# Minibinder mutants against Pseudoalteromonas SlyA

The target, the transcriptional regulator SlyA: MPFDLNNFIPYLLTLSGAKVSTAFASVYQDSLSTPQWRIMCHLRQQKSGLTSRQLCDYALLDKSTASRAINGLHAQLWVEVQPCAEDRRAKQVRLTPLGESLMDELEARALQWQQSLITELSAKEQALLKGCLQKLNRAAEASASRQA

The starting 64-residue minibinder: SDKYKSIAEYRRFLRHLRGRYRRAKRKGSPAAEPFYRVAVNFIERAREEDRALGDEFERRLAAI

The two are predicted to dock like this:
């Protein structure tokens, strides 16, 4: 079959991902910037907190962007910042109870937003979609490991 | 999640959040709605630690 971009699964995934991510910003944009949202999501998964270096790596942010985002979160009391015990130049960041409450609200809004996104998909189609995406993720990871 | 250490810390957070909501509401800012919803959720967290504290801040939030 000739190559057809609109029938090429890797392209369809990239395009859909970009469109969904752009539309999803409405969930958090009244409360957080995009860098702040990314930071809060990672902190939500790591109750003990993360260093500023880890946040740059995990949230795919440069140092200056991450620093400004962390400072804004701190000023709003969404996070607390402490010197790292092992390196006093490093800073450890974690959610406050206020930040936890913000993420409770935003996660609930995210779930509601997801339902509006998938309203035209049946429950069976949703389950198949999730399963197919997981299979593709595993296949992509396996391919990357063989290159090593 | 980590348990918070004192009622005084809960009071500081609740005062800050109430202040943010009040200012956003006065301005007619779209940020007022998310701040209000966060405040309601956080008051419930505070009530789990100290019922009187939650009841106090529920009343103060309603007064805005």
């Amino acid at each position: 079959m000739p190559f057809d971009l609109n029938n090429f699964i890797p392209y369809l995934l990239t395009l859909s991902g970009a469109k969904v991510s752009t539309a999803f910003a409405s969930v958090y944009q009244d409360s957080l910037s995009t860098p702040q949202w990314r930071i809060m999501c990672h902190l939500r998964q790591q109750k003990s907190g993360l260093t500023s270096r880890q946040l740059c790596d995990y949230a795919l942010l440069d140092k200056s962007t991450a620093s400004r985002a962390i400072n804004g979160l701190h000023a709003q009391l969404w996070v607390e910042v402490q010197p790292c015990a092992e390196d006093r130049r490093a800073k450890q960041v974690r959610l406050t109870p206020l930040g936890e409450s913000l993420m409770d609200e935003l996660e609930a809004r995210a779930l509601q937003w997801q339902q509006s996104l998938i309203t035209e998909l049946s429950a069976k189609e949703q389950a198949l979609l999730k399963g197919c995406l997981q299979k593709l993720n595993r296949a992509a990871e396996a391919s990357a490991s063989r290159q090593a | 999640s980590d348990k918070y250490k004192s009622i005084a810390e809960y009071r500081r957070f609740l005062r800050h959040l109430r202040g943010r909501y009040r200012r956003a509401k006065r301005k007619g800012s779209p940020a007022a709605e998310p701040f209000y919803r966060v405040a309601v959720n956080f008051i419930e967290r505070a009530r789990e630690e100290d019922r009187a504290l939650g009841d106090e801040f529920e009343r103060r939030l309603a007064a805005i």

The site on SlyA was a hydrophobic patch of Leu77, Trp78, Pro97, Leu98 and Leu102, bordered by polar residues including Gln76, Asp104 and Glu105. The binder's first helix lay along the Gln76 side, and its second along the target helix bearing Ser101 and Glu105.

All structures and binding effects were computed, not measured. Each mutant was built on and compared with the template, meaning the best design up to that point.

## The first helix and the N-terminal loop

In the first helix, p.His16Gln left the binder's predicted hold looser than that of the starting template. His16 had rested on target Leu77 and hydrogen-bonded to the Gln76 backbone. The mutant could not be placed reliably, but glutamine can also donate a hydrogen bond, so the ring's shape may have mattered.

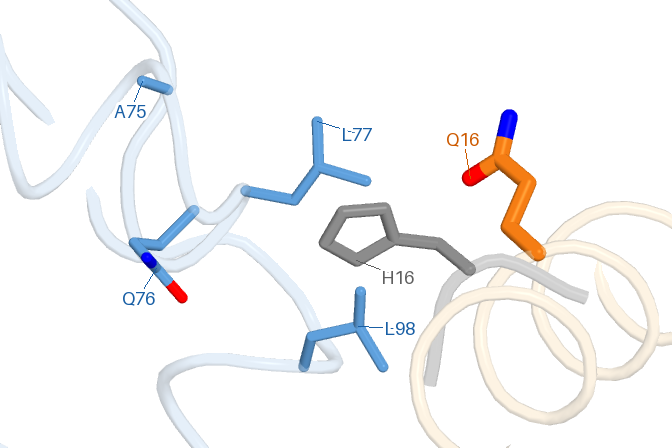
The p.His16Gln site, with the old side chain in gray, the new one in orange, and target Ala75, Gln76, Leu77 and Leu98 in blue. Dashes in these pictures mark polar contacts in a single prediction; some don't hold up in repeat predictions, and the text doesn't count them.

The p.Tyr4Gly mutant was expected to bind about as well as the template, and was not kept. Neither residue made steady contact with SlyA from this loop position.

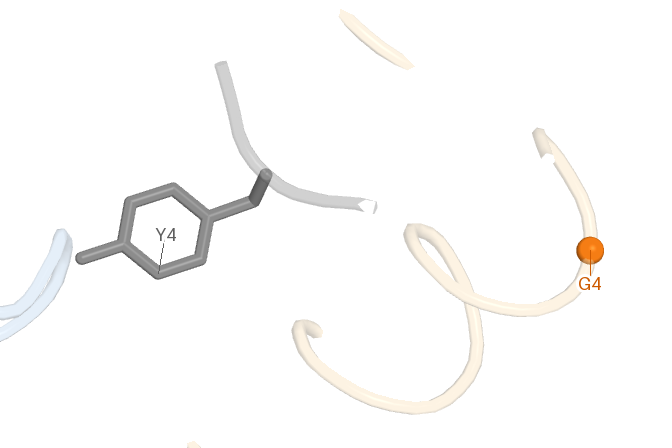
The p.Tyr4Gly site, with the old binder laid onto the new pose and no target residue near enough to draw.

## The second helix and the polar rim

The predicted outcome of p.Ala31Val with p.Arg37Lys was a loss of engagement. In the second helix, Ala31 had only grazed target Asp30, while Arg37 had formed a salt bridge with target Glu105. Lysine kept the charge, but no dependable pose emerged, and neither mutation could be blamed alone.

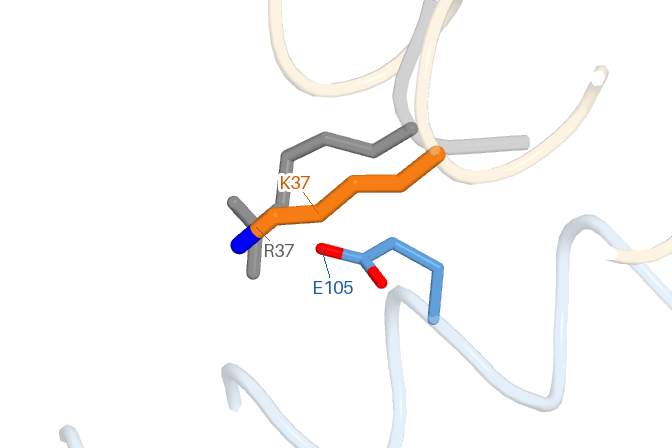
The p.Arg37Lys mutation beside target Glu105.

Together, p.Asp2Glu and p.Val38Phe were predicted to disfavor complex formation. Asp2 had no steady partner, whereas Val38 had nestled among target Ser101, Leu102 and Glu105. A phenyl ring may have crowded that space, though the mutant's placement was uncertain and the two effects were not separated.

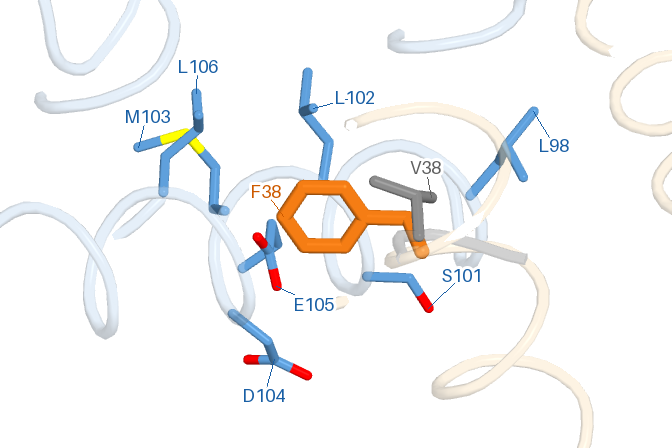
The p.Val38Phe mutation laid onto the earlier pose, near target Leu98, Ser101, Leu102 and Glu105.

The p.Arg37Glu mutant engaged SlyA less strongly than the template in the calculation. It replaced the salt-bridge partner of target Glu105 with another acid. Repulsion was a plausible cause, although there was no trustworthy pose to confirm it.

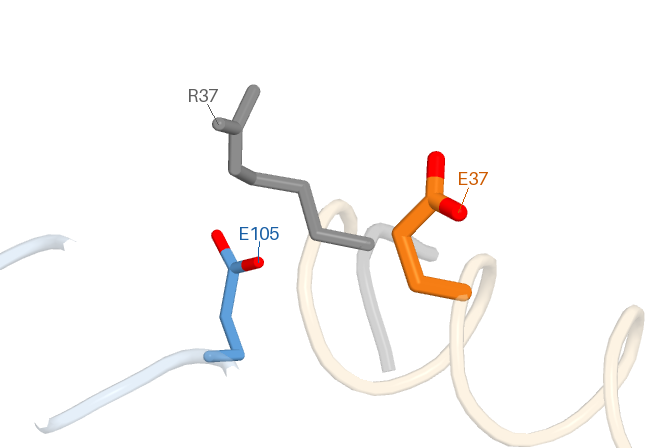
The p.Arg37Glu mutation beside target Glu105.

Combining p.Arg20Met and p.Arg45Pro loosened the predicted hold. Arg20, in the first helix, had hydrogen-bonded to target Gln76, and Arg45, in the second, had paired with target Asp104. Neither replacement offered that chemistry, and proline tends to break helices. The mutant found no convincing position, so either change could have contributed.

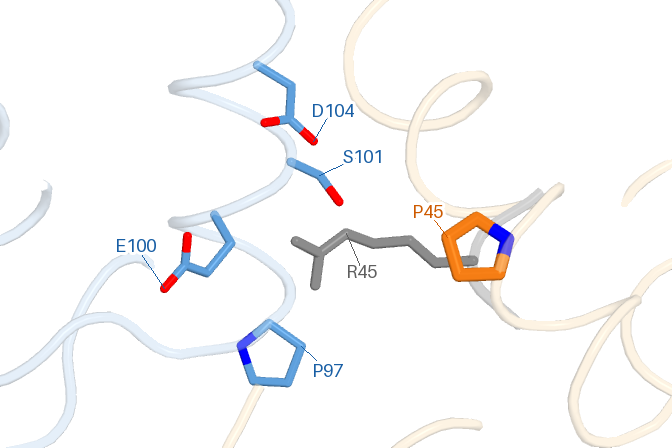
The p.Arg45Pro mutation laid onto the earlier pose, with target Pro97, Glu100, Ser101 and Asp104.

## The hydrophobic patch and its edges

The p.Phe13Gly mutant was predicted to bind far more avidly, and became the new template. Phe13, in the first helix, had pressed against target Leu77, Thr96 and Pro97, while glycine merely brushed Leu77 and Leu98. However, binder Glu9 and Tyr10 now reached target Pro97, and Glu9 formed a salt bridge with target Arg94, although binder Phe42 lost touch with Ser101. The bulky ring had probably kept the helix from settling, so a side chain can make contacts and still be in the way.

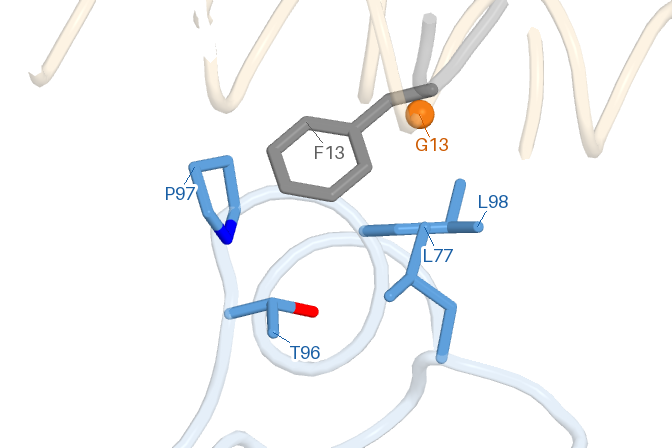
The p.Phe13Gly mutation facing target Leu77, Thr96, Pro97 and Leu98.

On this Gly13 template, the computed outcome of p.Arg37His was a loss. Histidine still lay against target Glu105, with a hydrogen bond replacing the salt bridge. Elsewhere, binder Arg12 lost its salt bridge to target Glu80, and His16 its contact with Leu98, so the cost may have extended beyond the mutated position.

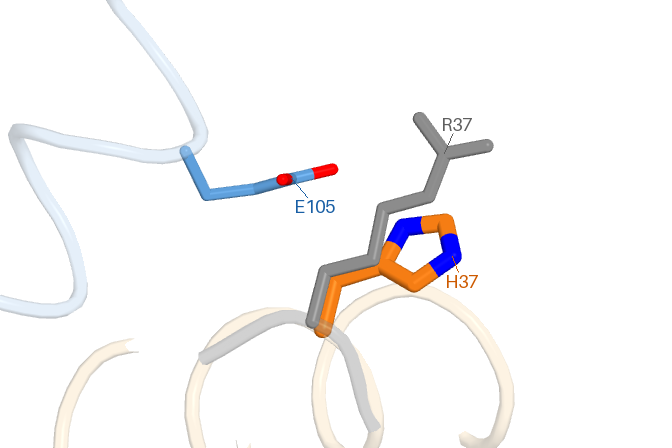
The p.Arg37His mutation next to target Glu105.

The p.Pro34Leu mutation was predicted to favor complex formation greatly, and was carried forward. Pro34, early in the second helix, had scarcely reached target Arg109, whereas leucine packed against both Arg109 and Leu106. Binder Ala31 also settled on Asp30, and Asn41 gained hydrogen bonds to target Ser101 and Asp104. The longer hydrophobic side chain, perhaps helped by a more regular helix, apparently outweighed the loss of the binder's Glu9 and Arg12 salt bridges and its His16 contact with Leu98.

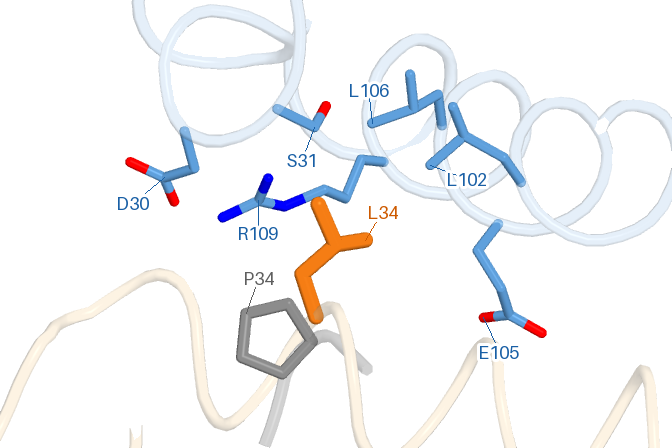
The p.Pro34Leu mutation among target Asp30, Ser31, Leu102, Glu105, Leu106 and Arg109.

## The N-terminus and the periphery

The mutant carrying p.Asp2Ile and p.Leu17Ile engaged SlyA more strongly in the model, and both mutations joined the template. Where Asp2 had made no lasting contact, Ile2 lay against target Lys47, Leu95, Thr96, Pro97 and Glu100. Ile17, in the first helix, touched target Leu98 as leucine had. Binder Tyr4 gained Thr96 and Pro97, and Leu34 gained Leu102, while Val38 left Glu105 and Asn41 lost its recent hydrogen bonds. The newly anchored loop was a plausible explanation, but neither mutation was tested alone.

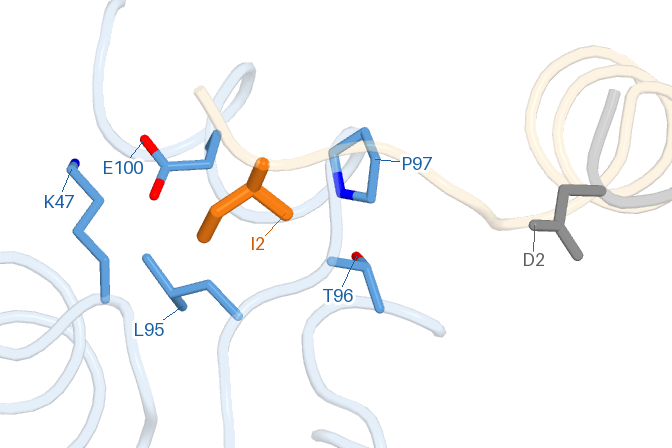
The p.Asp2Ile mutation, with the old binder laid onto the new pose, near target Lys47, Leu95, Thr96, Pro97 and Glu100.

Near the start of the second helix, p.Pro30Lys left the predicted hold about as it was, and proline stayed. Pro30 had rested on target Asp30, which lysine only skimmed despite its opposite charge. Binder Ile2 lost Thr96, and Leu34 lost Leu102 and Glu105, at no evident cost.

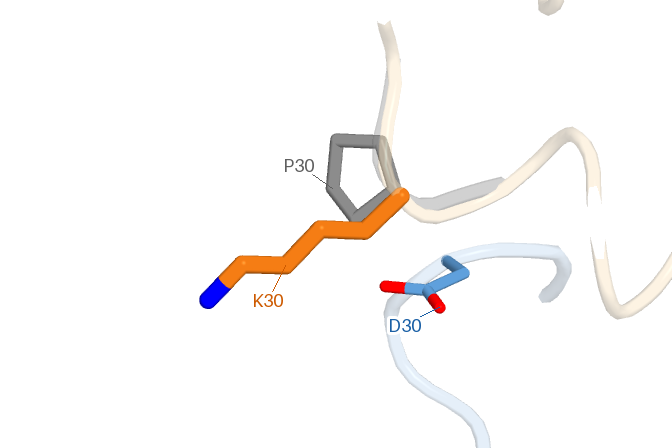
The p.Pro30Lys mutation beside target Asp30.

## The face opposite target Ser101

The p.Val38Asn mutant was expected to bind far less avidly than the template. Valine had fitted against target Trp78, Ser101 and Leu102. Asparagine hydrogen-bonded to the Leu102 backbone but lost Trp78, while binder Ile2 slipped off Thr96 and Pro97, and Phe35 off Ser31. The hydrogen bond probably could not repay the cost of burying an amide in greasy surroundings.

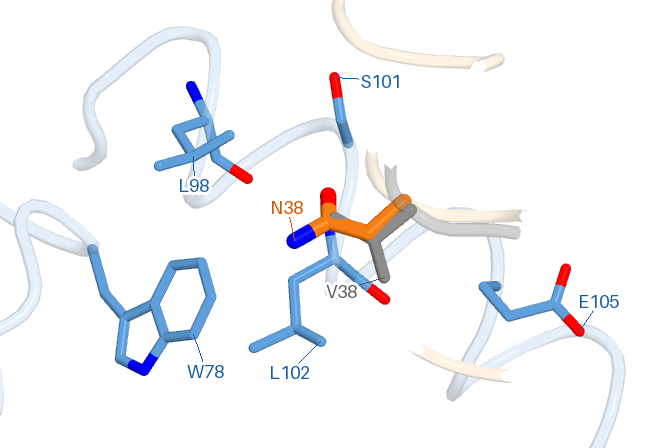
The p.Val38Asn mutation among target Trp78, Leu98, Ser101, Leu102 and Glu105.

The modelled outcome of p.Val38Met with p.Arg45Asn was a large loss. No reliable pose remained to interpret. Methionine may have been too long for valine's niche, and asparagine too short to replace Arg45's contacts with target Pro97, Glu100, Ser101 and Asp104, but their separate contributions were unknown.

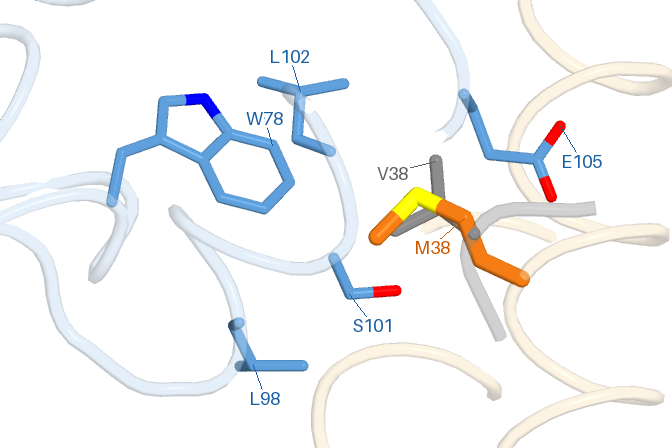
The p.Val38Met mutation with target Trp78, Leu98, Ser101, Leu102 and Glu105.

The p.Arg37Leu mutation was predicted to leave complex formation essentially unaffected, and was not adopted. Leucine kept the packing against target Glu105 without the salt bridge. On this template, then, positive charge appeared dispensable, and an aliphatic, helix-friendly side chain seemed to suffice.

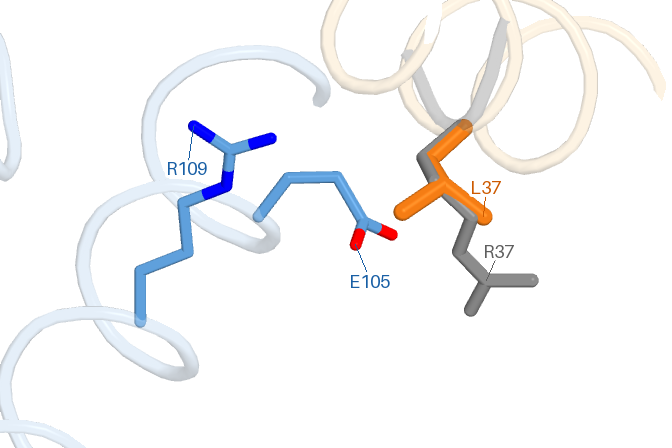
The p.Arg37Leu mutation near target Glu105 and Arg109.

The p.Asn41Tyr mutant was computed to engage SlyA about as strongly as the template, which was retained. Asparagine had touched target Ser101 and hydrogen-bonded to its backbone, whereas tyrosine spread over Ser101, Asp104 and Glu105. The broader packing perhaps balanced the loss of that bond and of binder Phe35's contact with Ser31.

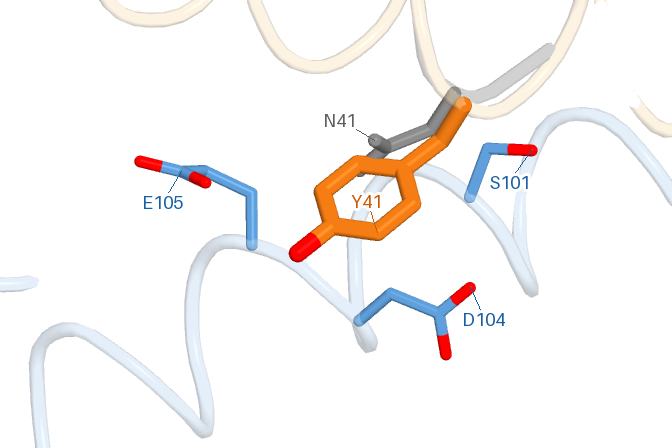
The p.Asn41Tyr mutation facing target Ser101, Asp104 and Glu105.

On its own, p.Arg45Pro left the predicted hold far looser. Despite lying near the like-charged target Arg44, the binder's arginine had packed against Pro97 and Glu100, hydrogen-bonded to Ser101 and formed a salt bridge with Asp104. Proline kept none of these contacts and may also have distorted the helix.

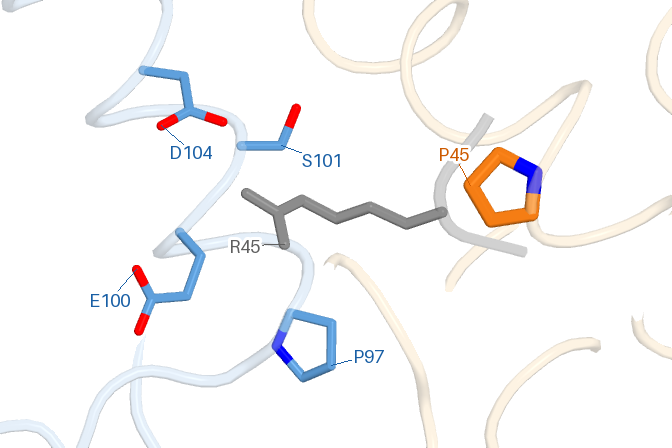
The p.Arg45Pro mutation with target Pro97, Glu100, Ser101 and Asp104.

## The whole interface

The best design carried p.Asp2Ile, p.Phe13Gly, p.Leu17Ile and p.Pro34Leu. It had a confidently modelled interface and ranked far above the start in predicted binding.

Its sequence: SIKYKSIAEYRRGLRHIRGRYRRAKRKGSPAAELFYRVAVNFIERAREEDRALGDEFERRLAAI

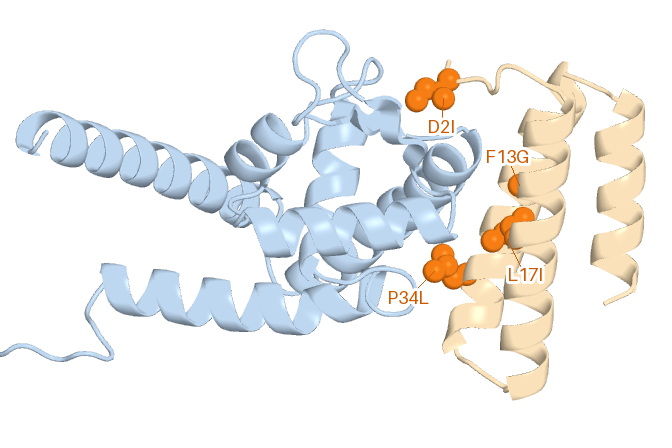
The final complex, with SlyA in pale blue, the binder in pale orange, and side chains differing from the start as orange spheres.

The predictions favored a binder that matched side-chain size to the hydrophobic patch: glycine at position 13 beside target Leu77, leucine at 34 reaching Leu106 and Arg109, and a compact valine at 38 against Trp78 and Leu102. Isoleucines at 2 and 17 were favored as a pair. At the rim, the preferred binder kept His16 against target Gln76 and Arg45 against Ser101 and Asp104, while it tolerated lysine at 30, leucine at 37 or tyrosine at 41.

The predictions argued against a bulky ring at binder position 13, glutamine at 16, glutamate or histidine at 37, polar asparagine at 38, and proline at 34 or 45. Larger residues at 38 also looked unfavorable, though they were seen only in double mutants.